Mutating an antibody Fv against an RNA-binding protein from Bacilli

Target sequence: MKTHYLKIAPIFYRDVVSGKKKFEIRVNDRNFLEGDHLILHEYENGEYTGNEVEVLVTYIPDFPLPDDYVVMGIELYKEESQ

Starting heavy and light chains, each numbered sequentially: VH: DVQLQESGPSLVKPSQTLSLTCSVTGDSITSGGWSWIRKFPGNRLEYMGYVYSDESGDYNPSLKSRISITRDTSKNQYYLDLNSVTTEDTATYYCANLRIEYWGQGTLVTVSA VL: DIVLTQSPATLSVTPGNSVSLSCRASQSIDDLLHWYQQKSHESPRLLIKFASALMSGIPSRFSGSGSGTDFTLSINSVETEDFGMYFCQQILDDDQTFGGGTKLEIK

Here is the predicted structure of the unmutated complex.
């Protein structure tokens, strides 16, 4: 299991945080796997805003995409017992 | 704010297991990932690995056969076990959050006969 | 394995002068590089995230630049409190490799 740091545009950041956006589509240059964590850092106009959200990769369909893209099902990472 | 404090023995004999505790205050260890880093004599830093509260995580490949990072959420503590130590494991050990924004004070562990 | 090479190993400077510290990665790591300062008898302190994002509370005389393989930490008008060790760290993979460090010392 690995943790990956990725940039995300503000519009998509808001949709992930709200729970509306439940997937990520990325070039698989990191060898993403189910169970990995993504830390999505909000990035706008060449700068980090300081906002971030952590998600768990829950599902990677066995479906080939062109140019080494992968689609990843995600859910917000939250601790159950707190 | 978040504070981390290492504790454990300062002297360990070769072939034994080095065991350290990190006590965390100001945040719950269930809120993210937690890591160990060590600094060798000569100022070389090595990232050792991290875990989340479900004990999923990753270890530095060079240590993977002898390292274990565990936690006790009821005590808000997490732990380092490094098996089969040698004198080359003599270092200052730090605990830190996964993003390495908060560091403990560090504890020197000497491995010597 | 991603190797970070910091240069110079030691940099002597008179307070008031400006310096640049180099960190070079063995492969592209985009902007996934952090800079740390460690003074004697202290824990490391995160100065800069993602090559260029200055942490809150860090003096503005510190700045970072670079992307890909070549990264620079700059200190404009070095102060006596700035002497110590400086480390870069890659966070592209979970090895999270540190560079060997640059010692900044008084000339």

All structures and outcomes here are computed rather than measured, with each effect drawn from comparing predicted complexes.

Step 1. We examine light F50S for binding to the target, and the predicted result is a large loss relative to the parent, the best design so far. Light F50, in CDR-L2, packs against target Y5, H41 and Y48. With serine there, the antibody cannot be placed reliably on the target. A small polar side chain probably cannot replace a broad ring among these aromatic neighbors.

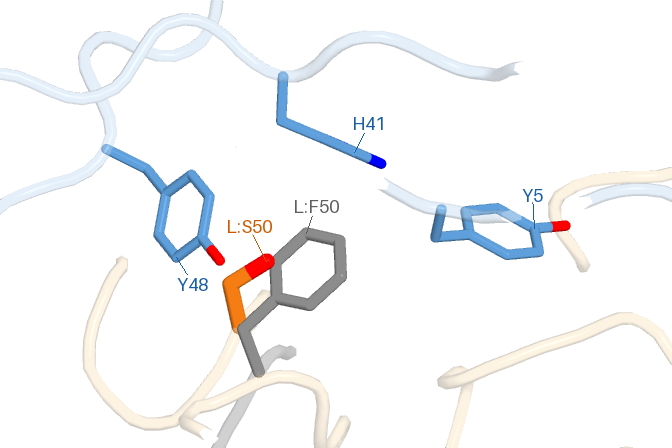
Light F50S beside target Y5, H41 and Y48, with the old side chain gray, the new one orange and target residues blue. In every panel, a dashed line is a polar contact in that particular model; some don't hold up in repeat predictions, and the text doesn't count them.

Step 2. Once heavy R99N is in the sequence, affinity is expected to be much lower. Heavy R99, in CDR-H3, lies against target I39 and E52 and forms salt bridges with E52 and E54. The variant has no dependable pose. Asparagine is shorter and neutral, so it likely lacks both the reach and the charge that suit this acidic patch.

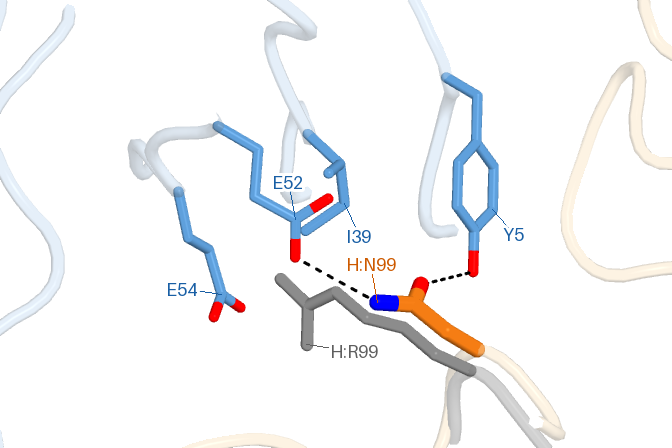
Heavy R99N with target Y5, I39, E52 and E54.

Step 3. Put simply, heavy S53D is predicted to make this binder stick more tightly. The original CDR-H2 serine only grazes target Y77, whereas the aspartate forms a salt bridge with K78 in the same target loop. Elsewhere, heavy D58 loses its salt bridge to target K2. An acid is a natural partner for lysine, though this comparison cannot establish that charge causes the gain. The variant becomes the parent.

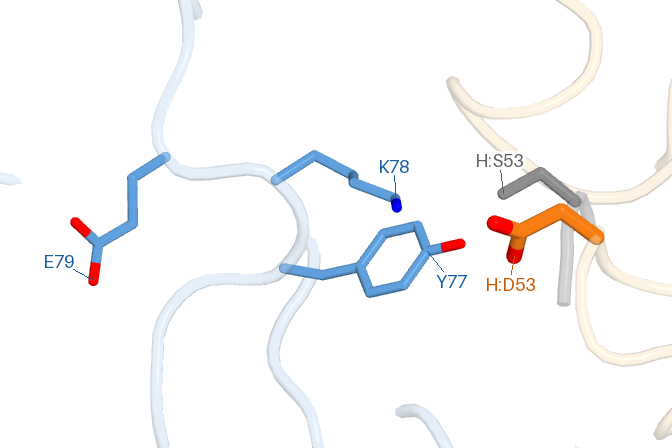
Heavy S53D with target Y77, K78 and E79.

Step 4. For heavy Y52R, the predicted effect on affinity is strongly detrimental. This CDR-H2 tyrosine rests against target M1, H37 and Y77 and hydrogen bonds to T3, H37 and E54. The arginine variant finds no convincing placement. Arginine can donate hydrogen bonds too, but its flexible chain is probably a poor substitute for a rigid ring tipped with a hydroxyl.

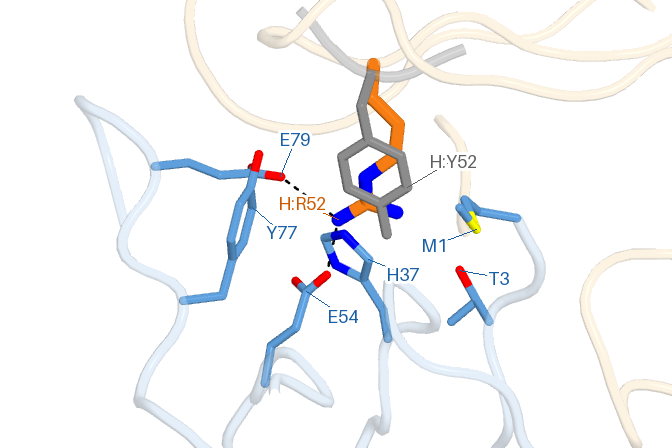
Heavy Y52R with target M1, T3, H37, E54, Y77 and E79.

Step 5. Together, heavy S31L and light L92Y are predicted to weaken binding. In CDR-H1, a serine that brushes target Y77 and K78 becomes a leucine lying against E79. In CDR-L3, tyrosine packs against target R30, as leucine did. Meanwhile, heavy Y50 loses its hydrogen bond to the target T3 backbone, and heavy D53 its salt bridge to K78. These losses may outweigh the new packing, but the pair alone cannot tell us which mutation is responsible.

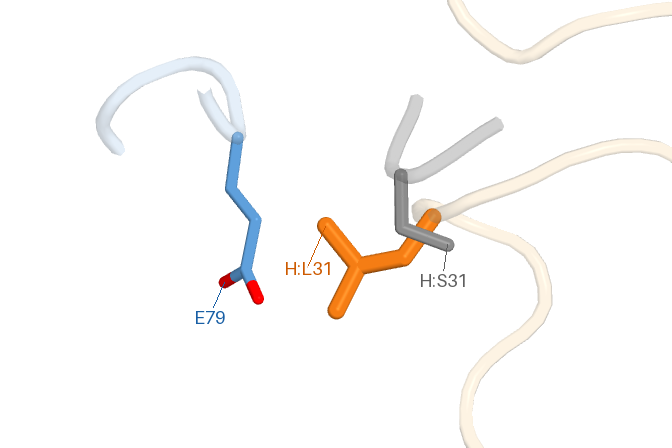
Heavy S31L with target E79.

Step 6. When we examine heavy T30S, the result is a large predicted loss of binding. The CDR-H1 threonine makes only glancing contact with target Y77 and K78, and serine makes no consistent contact. The heavy G32 backbone gains a hydrogen bond to target Y77, but the heavy Y50 hydrogen bond to T3 and the heavy D53 salt bridge to K78 disappear. Threonine's branched side chain may help shape the loop, since its direct contacts hardly explain so large an effect.

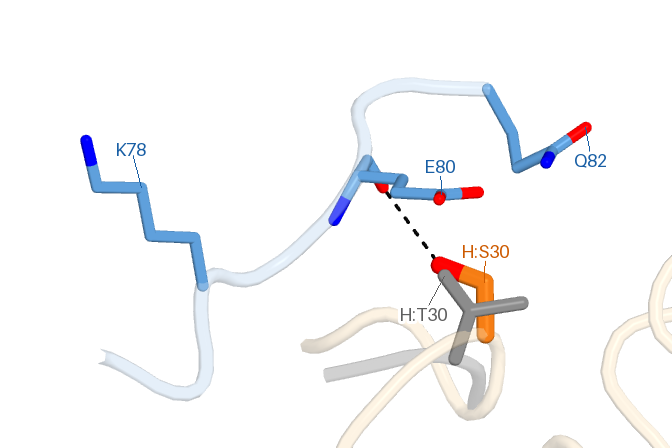
Heavy T30S with target K78, E80 and Q82.

Step 7. With light L32T in place, predicted affinity is far lower. This CDR-L1 leucine sits only lightly against target Y5 and R30, yet the threonine variant has no reliable pose. Such faint contacts do not account for the result. Leucine may fill space or support nearby binder side chains in a way that the shorter, more polar threonine cannot.

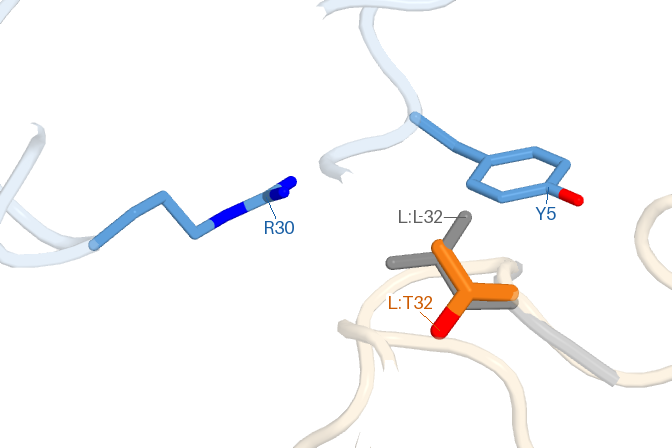
Light L32T with target Y5 and R30.

Step 8. Combining heavy Y52R and heavy R99I is predicted to make the binder hold on much less tightly. This time heavy R52 does take up contacts: it hydrogen bonds to target T3 and H37, packs against H37 and forms a salt bridge with E54, but lacks tyrosine's packing against M1 and Y77. Heavy I99 merely skims target Y5, giving up arginine's contacts with I39, E52 and E54. Heavy D53 gains packing against target Y77, while heavy Y50 loses its bond to the T3 backbone. Supplying a positive charge from another position apparently does not replace the original arrangement.

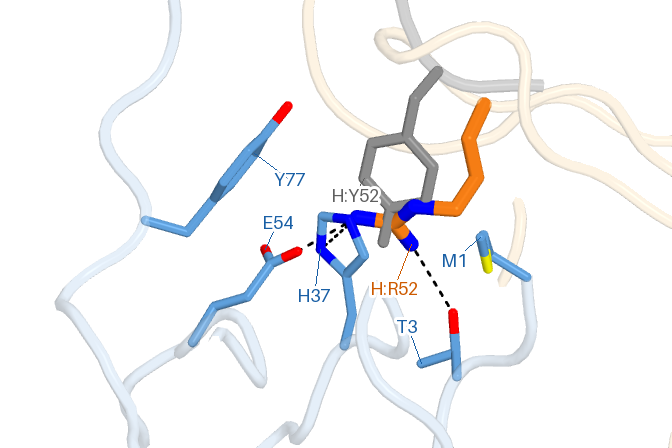
Heavy Y52R with target M1, T3, H37, E54 and Y77.

Step 9. The expected effect of heavy G32N with heavy D53Y on affinity is detrimental. The CDR-H1 glycine just reaches target Y77, and asparagine makes no lasting contact. At heavy position 53, the salt bridge to target K78 gives way to tyrosine packing against E80. The bulky ring may fit poorly, or replacing glycine may strain its loop; this step does not separate the possibilities.

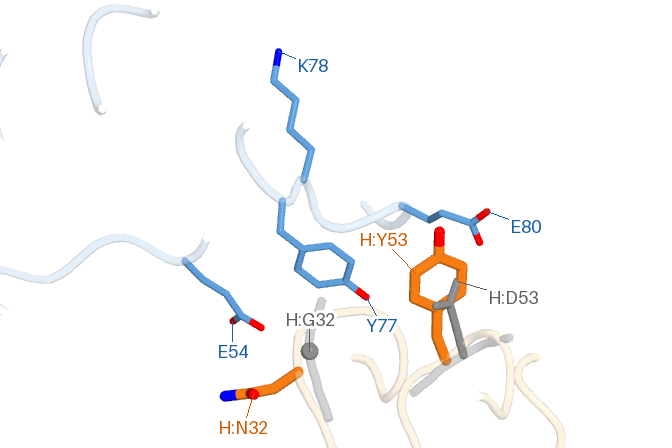
Heavy D53Y and G32N with target E54, Y77, K78 and E80.

Step 10. Heavy G33E is predicted to weaken binding severely. This CDR-H1 glycine has no regular contact with the target, so lost contacts cannot explain why the variant lacks a credible pose. Glycine allows tight packing and unusual backbone angles, and a long, charged glutamate may disturb the binder's own structure.

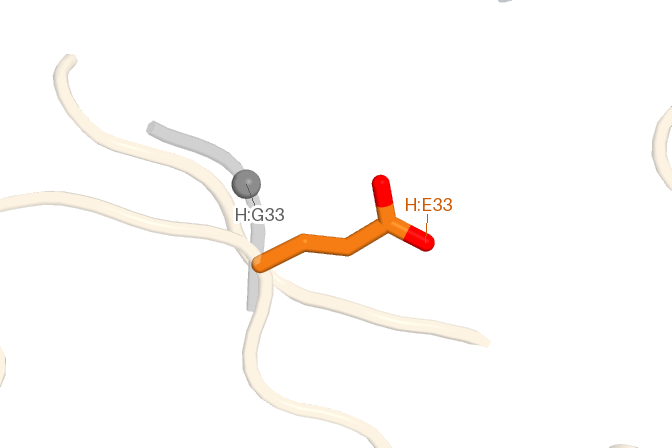
Heavy G33E, with no target residue close enough to be drawn.

Step 11. Next we examine heavy S56N with light F50T, and the computed result is a large loss of binding relative to the parent. Heavy S56, in CDR-H2, scarcely meets target M1, while light F50 packs against Y5, H41 and Y48. The variant cannot be positioned with confidence. In view of step 1, losing the ring is the likelier cause, although a contribution from heavy S56N cannot be excluded.

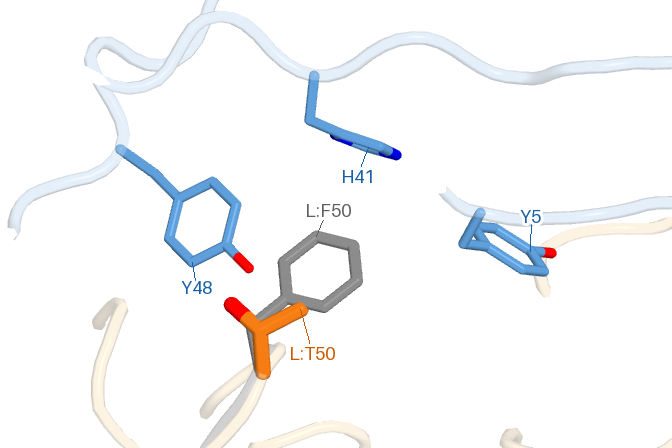
Light F50T, laid onto the parent's pose, with target Y5, H41 and Y48.

Step 12. Once heavy D58N and light I91L are in the sequence, affinity is expected to be higher. Heavy position 58, in CDR-H2, only grazes target M1 with either residue; its salt bridge to K2 was already lost in step 3. Light position 91, in CDR-L3, packs against target Y5 before and after. The contacts therefore do not explain the gain. Leucine may fit the ring better, or removing an unpaired charge may help, but neither mutation is isolated. Both pass into the new parent.

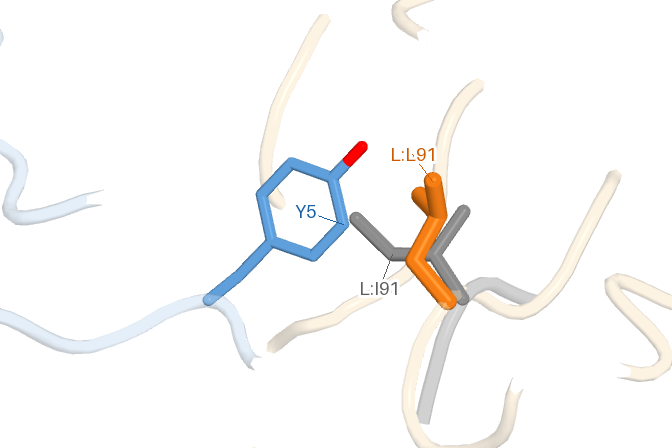
Light I91L with target Y5.

Step 13. On its own, light L92Y is predicted to make this binder stick more tightly. Tyrosine keeps the packing against target R30, and an aromatic face is a good partner for arginine's flat, charged end. Nearby, light L32 now packs against target Y5, light D93 forms a salt bridge with K2, and light D94 packs against T3, suggesting that the light chain settles more closely. The loss in step 5 may thus have come from heavy S31L, although the parent also differed then. This mutation is carried forward.

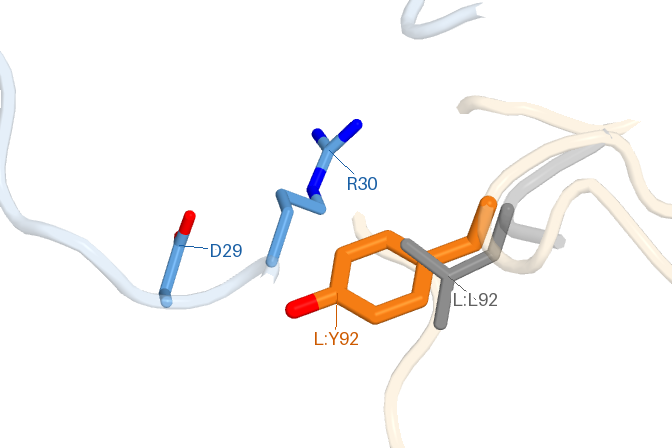
Light L92Y with target D29 and R30.

Step 14. For heavy D53N, essentially no effect on affinity is expected. The aspartate hydrogen bonds to target Y77 and forms a salt bridge with K78, while asparagine keeps no stable contact. Elsewhere, light D30 gains a salt bridge with target R30, and heavy R99 loses its packing against E52. The K78 salt bridge is therefore apparently dispensable in this parent, perhaps because the new pairing compensates. The parent keeps its aspartate.

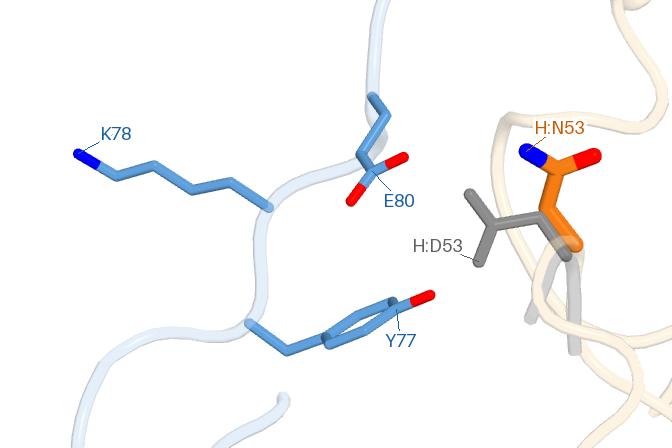
Heavy D53N with target Y77, K78 and E80.

Step 15. Heavy Y52E together with light D31N is predicted to weaken binding greatly. In the parent, heavy Y52 packs against target M1, H37, E54 and Y77 and hydrogen bonds to E54. Light D31, in CDR-L1, forms a salt bridge with target K7 and both packs against and hydrogen bonds to Y48. No trustworthy pose emerges for the variant. Glutamate removes the ring and brings a like charge near target E54, while asparagine removes the charge facing K7. Either could be damaging.

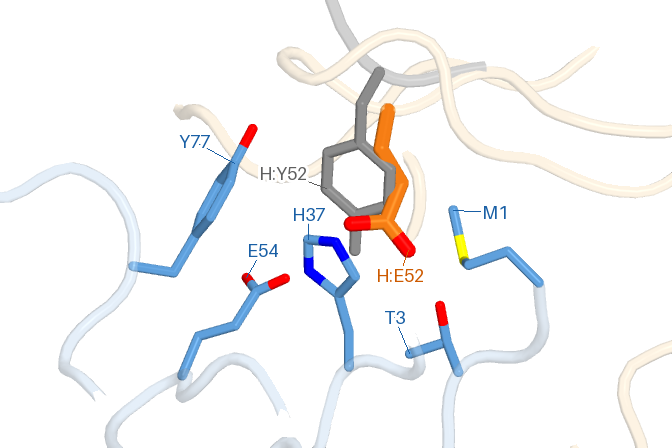
Heavy Y52E, laid onto the parent's pose, with target M1, T3, H37, E54 and Y77.

The best design is the parent from step 13, carrying heavy S53D and D58N and light I91L and L92Y. Its interface is modelled with confidence, and it is predicted to bind far better than the starting design.

Final sequences: VH: DVQLQESGPSLVKPSQTLSLTCSVTGDSITSGGWSWIRKFPGNRLEYMGYVYDDESGNYNPSLKSRISITRDTSKNQYYLDLNSVTTEDTATYYCANLRIEYWGQGTLVTVSA VL: DIVLTQSPATLSVTPGNSVSLSCRASQSIDDLLHWYQQKSHESPRLLIKFASALMSGIPSRFSGSGSGTDFTLSINSVETEDFGMYFCQQLYDDDQTFGGGTKLEIK

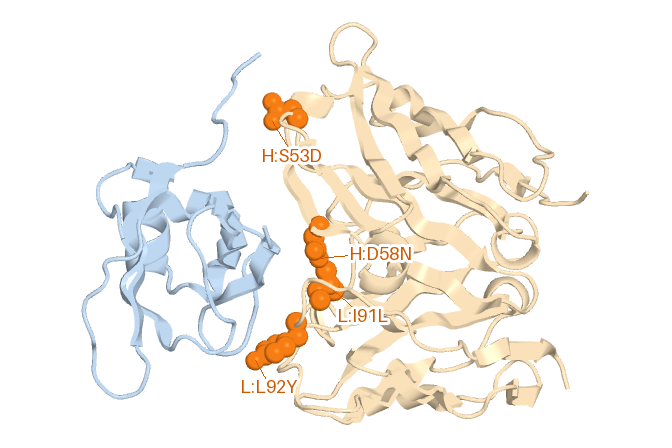
The whole final complex, with the target pale blue, the binder pale orange and side chains that differ from the start as orange spheres.

Against this target, the predictions favor aromatic side chains at light 50, facing target H41 and Y48, and at heavy 52, among M1, H37, E54 and Y77. They favor a long, positive side chain at heavy 99, reaching target E52 and E54. Leucines at light 32 and 91 cover target Y5, and tyrosine is preferred to leucine at light 92, against R30.

Polar contacts complete the modelled interface, though most are not tested individually. Light D31 pairs with target K7, light D93 and D95 pair with K2, and heavy Y50 and light D94 hydrogen bond to the T3 backbone. Near target K78, heavy 53 does about equally well as aspartate or asparagine.

The predictions argue against shrinking light F50, putting a charge in place of heavy Y52, or neutralizing heavy R99. They also favor keeping heavy T30, heavy G33 and light L32, where substitutions are costly even though the original residue makes little or no contact in the parent concerned.